Student: The target is the excreted virulence factor EspC from Streptosporangiaceae, or possibly one domain of it: MTGYYVRPDALRSQTRVYDEQHTDMEQVRDNLRAAFDRDGNTLGSDLYGAELAKKLPGIEKHIFTALDAYIKELEHTSTGLHRTADTYELADRIRLPGS

The starting design is an 85-residue minibinder: NSDVPDSELSPSQRKMRRLRKKMLEAVTKAFNQARQNPPASDRLKEAAADLMEQAAQYFEDDELERASRALRRARRALERRRAAQ

Modelled complex:
């Protein structure tokens, strides 16, 4: 479809954005894990801290499960864009009739 | 509680406040990424929304609740645009 043809350079620019976002979110995840280690996992010396220490393992598990799922969706999006860009580049290079 | 100054909190409460802030920063970044990329898949936007909802649910924090409400409004706006097409 001529009106739907996506320029390869526009598709590659979009792919780079998702690659960068994926890398950035991995760093954000690592920083958050460090924050749990620094502040979350050192609670429990007072009564308030003891109650929080009971709750935090569940919170940590659920939050990182959801964060890892988001990061995985960023990777899937980036991988799909890479595949699409490769496909358009190959088809354009071959110049197939009717494609 | 976001209104209470740190000097009125116990050491454990201050640690929890700092951790909540880091959580909010992380989930807000994911939400903003998903909103600012119009080609982003609905699955990516749903994953960002789920992350924010998990954070809001577990921290019971006014700041996280406000962020979660904003996220739900954005999701509903996307759903309305889809339904109108």
């Amino acid at each position: 479809m001529t009106g739907y043809y996506v320029r390869p350079d526009a598709l590659r620019s979009q792919t780079r954005v998702y690659d960068e976002q994926h890398t950035d979110m991995e760093q954000v995840r690592d920083n958050l894990r460090a924050a749990f280690d620094r502040d979350g996992n050192t609670l429990g010396s007072d009564l308030y801290g003891a109650e929080l220490a009971k709750k935090l393992p569940g919170i940590e598990k659920h939050i990182f499960t959801a964060l890892d799922a988001y990061i995985k969706e960023l990777e899937h999006t980036s991988t799909g864009l890479h595949r699409t860009a490769d496909t358009y580049e190959l088809a354009d290079r071959i110049r197939l009739p009717g494609s | 509680n976001s209104d209470v100054p740190d000097s009125e909190l116990s050491p454990s409460q201050r640690k929890m406040r700092r951790l909540r802030k880091k959580m909010l920063e992380a989930v807000t970044k994911a939400f903003n990424q998903a909103r600012q990329n119009p080609p982003a898949s609905d699955r990516l936007k749903e994953a960002a929304a789920d992350l924010m909802e998990q954070a809001a649910q577990y921290f019971e924090d006014d700041e996280l609740e406000r962020a979660s409400r904003a996220l739900r409004r954005a999701r509903r706006a996307l759903e309305r645009r889809r339904a109108a097409q």

How does it sit?

Tutor: Every structure and outcome here is a computed prediction, with no assay behind it. The binder's first helix runs from the target's D46 loop, past L32 and F36, to Q21. A binder loop then crosses target Q14 and Y18, and the second helix returns along target Y70, A66 and I59. All mutations are in the binder.

Student: What do R18E, Q33S and L51R do? R18 forms a salt bridge with target D39, Q33 meets target Q21, M25 and Y70, and L51 rests on target A66 and L67.

Tutor: Predicted affinity falls sharply, and no reliable pose emerges. Like charges, a shortened side chain and a buried arginine could each contribute.

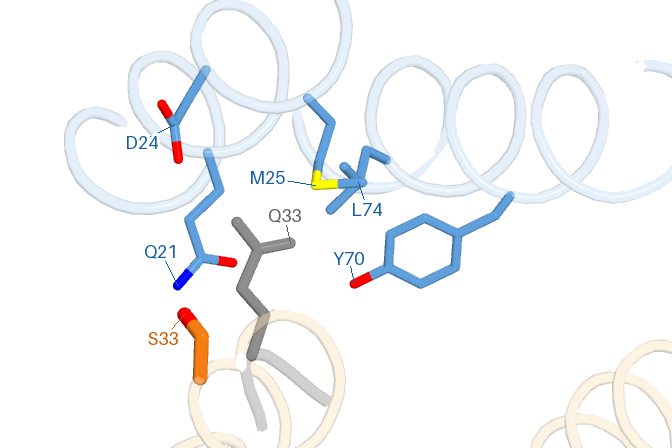
Q33S overlaid on the earlier pose near target Q21, M25 and Y70, with the old side chain gray, the new orange and the target's residues blue. In every panel, a dashed line is a polar contact in that particular model; the text follows the consensus of the predictions, so the two can differ.

Student: And K15E, K22E and Q54D? K15 touches target D39, T42 and L43, K22 meets target A35, and Q54 grazes target H62, I63 and A66.

Tutor: They are predicted to be very harmful. The binder's placement becomes uncertain, perhaps because the added negative charge repels target D39.

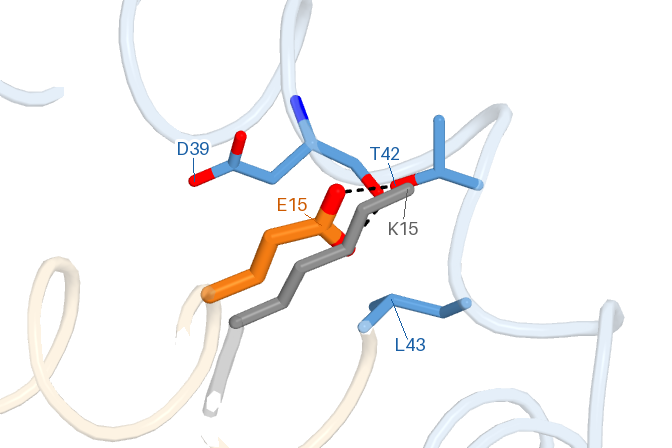
K15E beside target D39, T42 and L43.

Student: What about A34G, A47N and S68E? A34 brushes target Y70, A47 lies against it, and S68 has no lasting contact.

Tutor: The predicted effect is strongly negative, leaving no trustworthy complex to inspect. Glycine may loosen the first helix, but the cause isn't isolated.

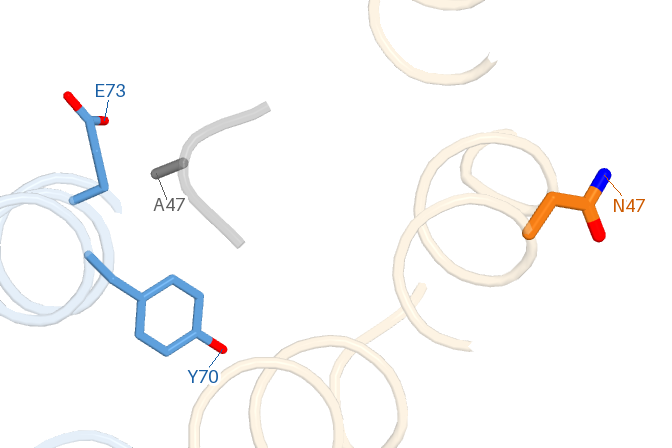
A47N overlaid on the earlier pose near target Y70 and E73.

Student: How do S12T, K29Y and L51R fare? S12 hydrogen-bonds to target D46, K29 pairs with target D24, and L51 covers target A66 and L67.

Tutor: Predicted affinity falls steeply, without a settled pose. Both candidates containing L51R fare badly, suggesting that this nonpolar patch tolerates charge poorly.

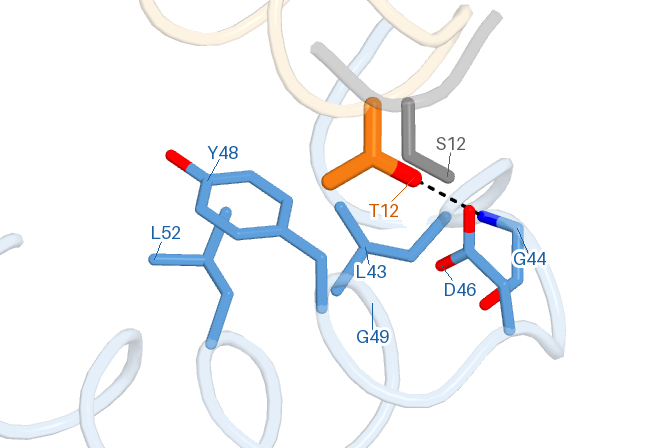
S12T near target L43, D46 and Y48.

Student: Consider L19W, A40T and Q54Y. L19 sits on target A35 and F36, A40's backbone bonds to target Y18, and Q54 skims the target around H62.

Tutor: This set is predicted to be very harmful, and no convincing arrangement appears. The larger rings may not fit between the helices.

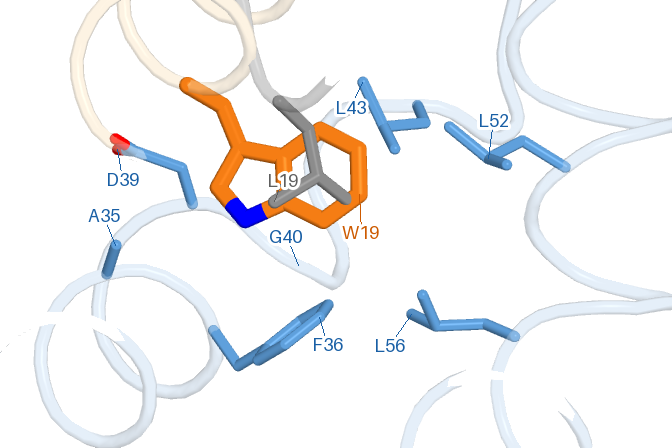
L19W among target A35, F36 and L43.

Student: What happens with R18V, P39F and A47N? R18 pairs with target D39, P39 touches target Q14, and A47 meets target Y70.

Tutor: Predicted affinity rises, and this candidate replaces the start as the working design. F39 spreads over target S13, Q14 and V17, its backbone bonding to target Y18. N47 adds a hydrogen bond to the backbone of target A69. Together these gains plausibly outweigh the lost salt bridge.

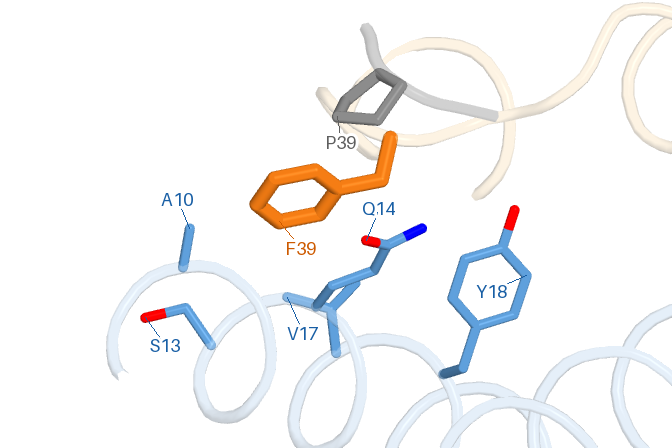
P39F with target S13, Q14, V17 and Y18.

Student: From there, what of P11H, Q13L and V18E? P11 and V18 only graze target D46 and D39 respectively, while Q13 leans on target Y48.

Tutor: The predicted effect is negative. E18 puts a negative charge near target D39, probably repelling it. L13 hardly reaches target Y48, H11 has no stable contact, and binder S10 loses its bond to target D46.

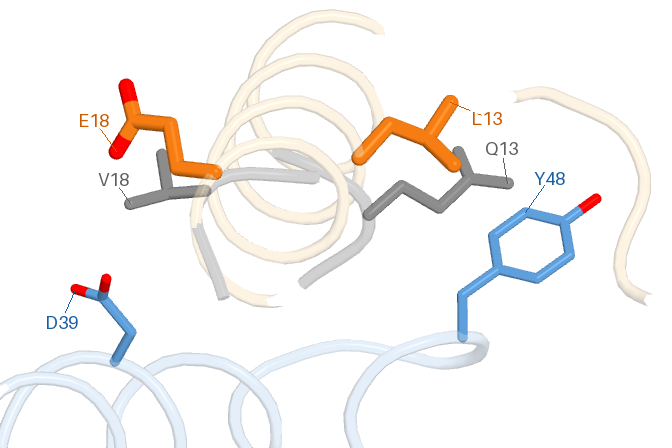
Q13L and V18E with target Y48 and D39.

Student: And K22L, M23V and D50N? K22 rests on target A35, M23 contacts target L32, F36 and I59, and D50 has no steady partner.

Tutor: They are predicted to be helpful, and all join the working design. V23 sits against target L32, F36 and I63, while binder Y58 and F59 gain contact with target G58 and I59 respectively. L22 and N50 touch the target only lightly. The helices may settle better, though the contacts don't show which mutation matters.

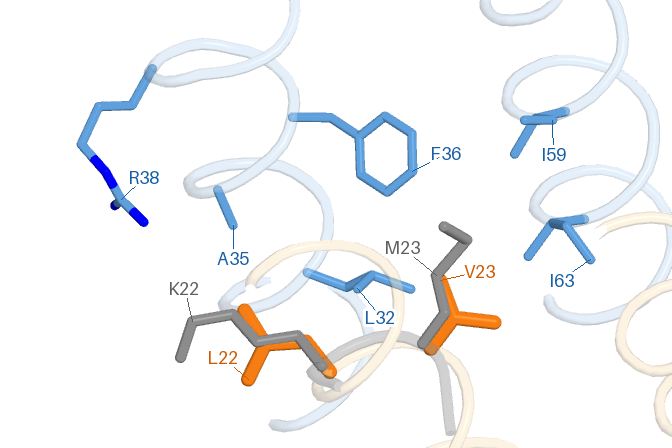
M23V and K22L near target L32, A35, F36 and I63.

Student: How about V23F, K29I and Y58Q? V23 occupies that nonpolar patch, K29 lies along target D24, M25 and V28, and Y58 covers target G58, I59 and H62.

Tutor: Predicted affinity falls. F23 loses target F36, I29 keeps only target M25, and Q58 trades target G58 for I63. Losing lysine's reach or tyrosine's broad face may weaken the fit.

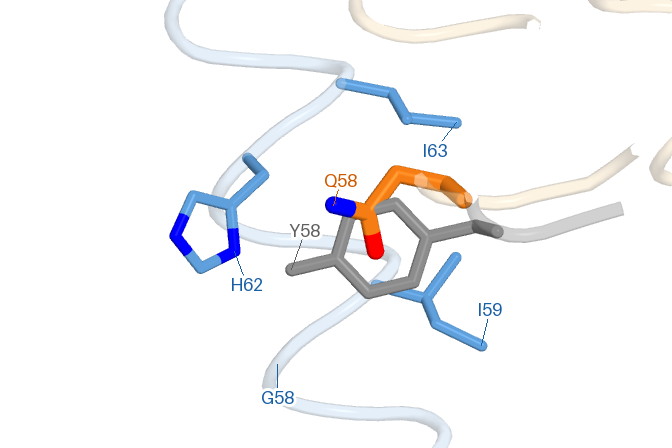
Y58Q beside target G58, I59, H62 and I63.

Student: What comes of S10N, Q13V and N37T? S10 bonds to target D46 and, like Q13, touches target Y48. N37 meets target V17 and bonds to target Q21.

Tutor: The combination is predicted to be harmful. Both hydrogen bonds survive, but N10 leaves target Y48, and T37 shifts its packing to target Y18. Backbone bonds from binder Q33 to target Q21 and binder S41 to target Y18 disappear, suggesting a less well-seated loop.

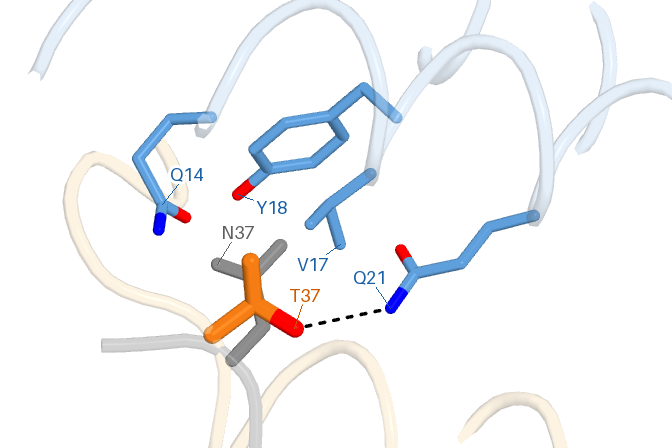
N37T near target V17, Y18 and Q21.

Student: Take Q33L, N37L and F39P. Q33 hydrogen-bonds to target Q21 and Y70, N37 also bonds to target Q21, and F39 covers target S13, Q14 and V17.

Tutor: Here the predicted effect is strongly negative. The leucines still touch the target, but the hydrogen bonds are gone, and P39 makes no persistent contact. This region seems to need polar partners as well as nonpolar cover.

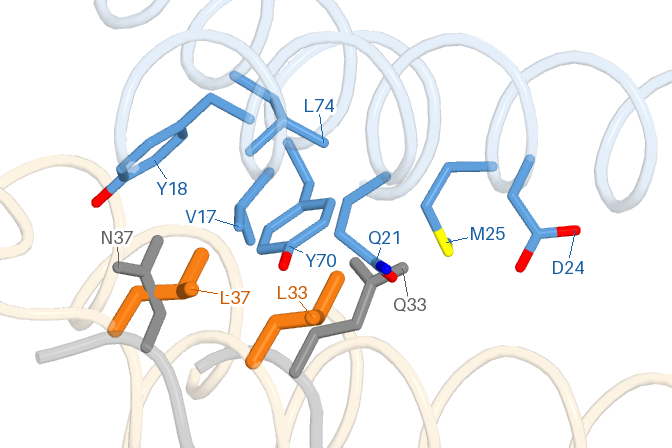
Q33L and N37L with target V17, Y18, Q21 and Y70.

Student: What about Q33W, F39N and A40W? Q33 and F39 start with those same contacts, and A40 just brushes target Y18.

Tutor: Predicted affinity falls a long way. W33 lies on target V17, Y18 and Q21 without glutamine's hydrogen bonds, and W40 reaches target Y70. N39 disengages, and binder N37 loses target V17 and Q21. The bulky rings probably displace the loop.

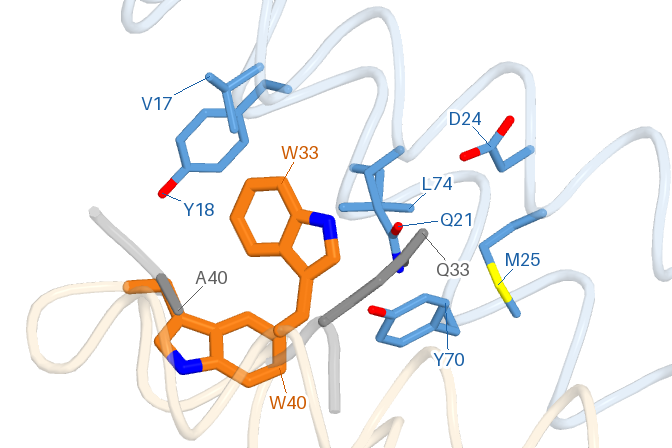
Q33W and A40W among target V17, Y18, Q21 and Y70.

Student: And N37L, L44H and Q54F? N37 bonds to target Q21, L44 nestles among target Y18, Y70, E73 and L74, and Q54 grazes target H62, I63 and A66.

Tutor: These are predicted to be very harmful. H44 bonds to target E73 and T77 but leaves both tyrosines, and the binder loop loses hydrogen bonds to target Y18 and Q21. F54's new packing against target H62 and A66 apparently cannot compensate.

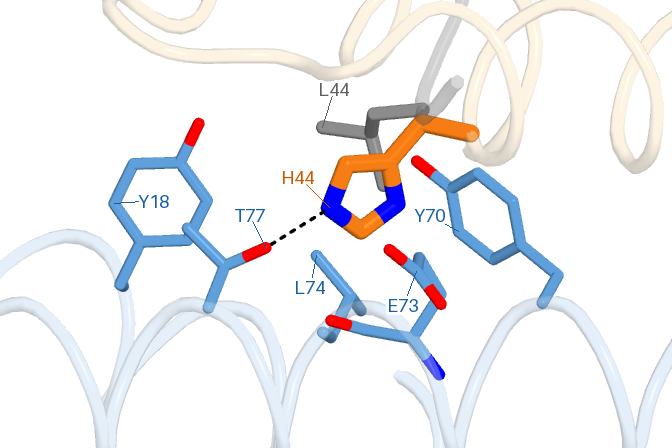
L44H with target Y18, Y70, E73, L74 and T77.

Student: How do P11D, Q13E and V23M compare? P11 skims target D46, Q13 touches target Y48, and V23 meets target L32, F36 and I63.

Tutor: They are predicted to be harmless but bring no gain, so the working design stays. E13 keeps target Y48, and M23 contacts target L32, F36 and I59. Either valine or methionine seems to suit that patch.

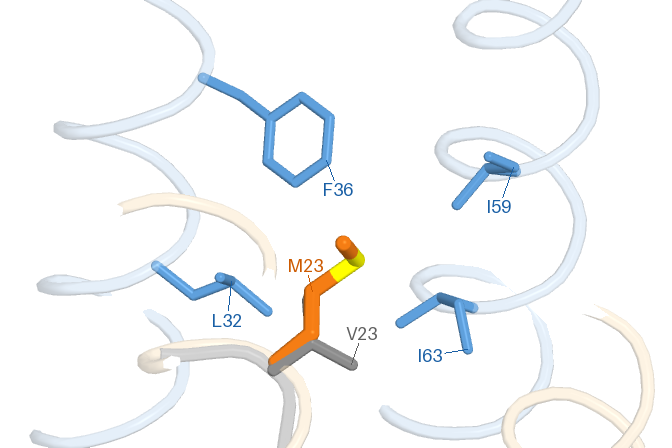
V23M beside target L32, F36, I59 and I63.

Student: What do K15A, L19E and L44R do? K15 bonds to target T42, L19 lies on target A35, F36 and D39, and L44 sits by target Y18, Y70, E73 and L74.

Tutor: Predicted affinity falls drastically, and no dependable pose remains. Replacing packed leucines with charged residues is probably costly, since burying a charge strips away its water.

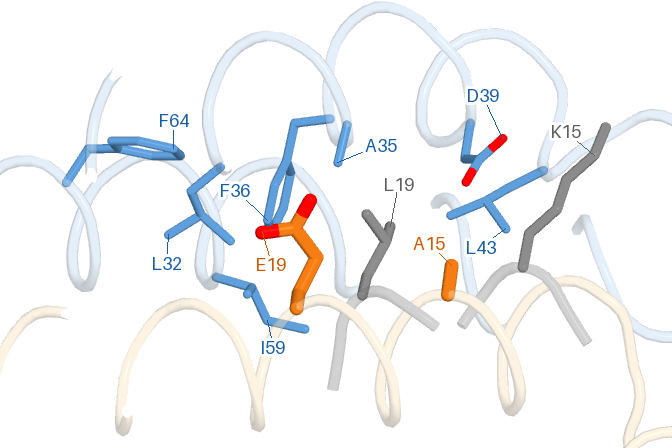
L19E and K15A overlaid on the earlier pose near target A35, F36, D39 and L43.

Student: And P11S, V18R and N47R? P11 grazes target D46, V18 brushes target R38 and D39, and N47 bonds to the backbone of target A69.

Tutor: The predicted effect is about neutral, and they aren't kept. R18 restores the salt bridge to target D39, and R47 preserves the bond to target A69. The bridge may add little, or be offset by losses such as binder S41's bond to target Y18.

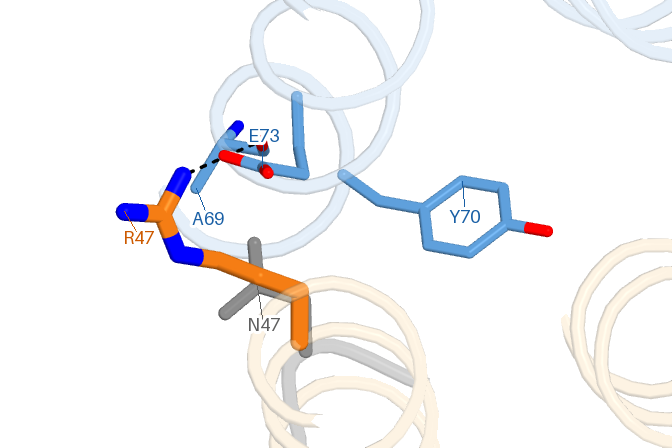
N47R near target A69, Y70 and E73.

Student: What about A30I, F39I and A48S? Both alanines lie against target Y70, A30's backbone also bonding to it, and F39 covers target S13, Q14 and V17.

Tutor: This set is predicted to be very harmful. I30 touches target M25 and Y70 but loses the bond, S48 loses steady contact, and I39 meets target Q14 and Y18, giving up target S13 and V17. Crowding around target Y70 and reduced cover from the loop are both plausible causes.

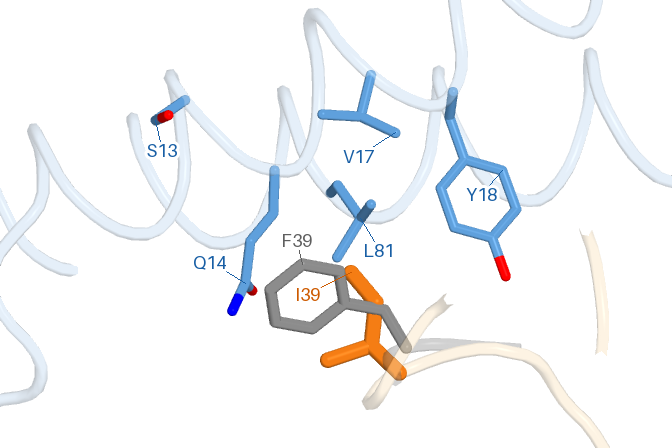
F39I with target S13, Q14, V17 and Y18.

Student: Which design comes out best overall?

Tutor: The one carrying R18V, P39F, A47N, K22L, M23V and D50N. Its predicted affinity is far above the starting design's, and its interface is modelled with confidence.

Its sequence is: NSDVPDSELSPSQRKMRVLRKLVLEAVTKAFNQARQNPFASDRLKENAANLMEQAAQYFEDDELERASRALRRARRALERRRAAQ

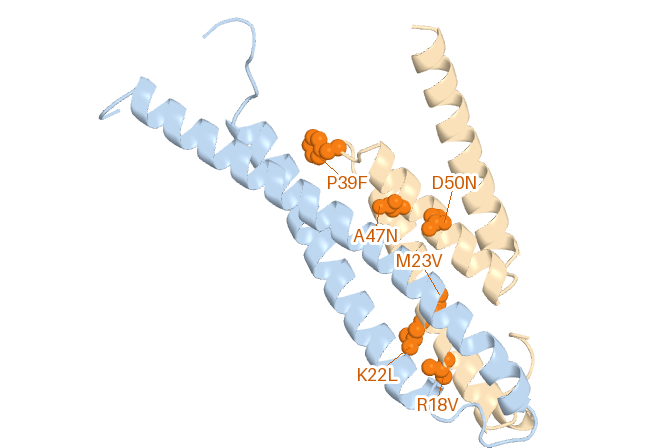
The whole final complex, with the target pale blue, the binder pale orange and side chains that differ from the start as orange spheres.

Student: So what does this target want from a binder?

Tutor: The mutations come in groups, so individual preferences are inferences. The predictions favor a nonpolar core: leucine at binder position 19 and valine or methionine at 23 against the target's F36 patch, with leucines at 44 and 51 on the target helix bearing A66 and Y70. Alanines at binder positions 30 and 48 leave room for target Y70, while aromatic rings at 39 and 58 cover the target around V17 and I59 respectively.

Around that core, they favor hydrogen bonds from binder Q33 and N37 to target Q21, from asparagine or arginine at 47 to target A69, and from binder S10, S12 and K15 to the target's T42 to D46 loop. They argue against acidic side chains near target D39, charges replacing the core leucines, and bulky or nonpolar replacements for binder Q33 and N37.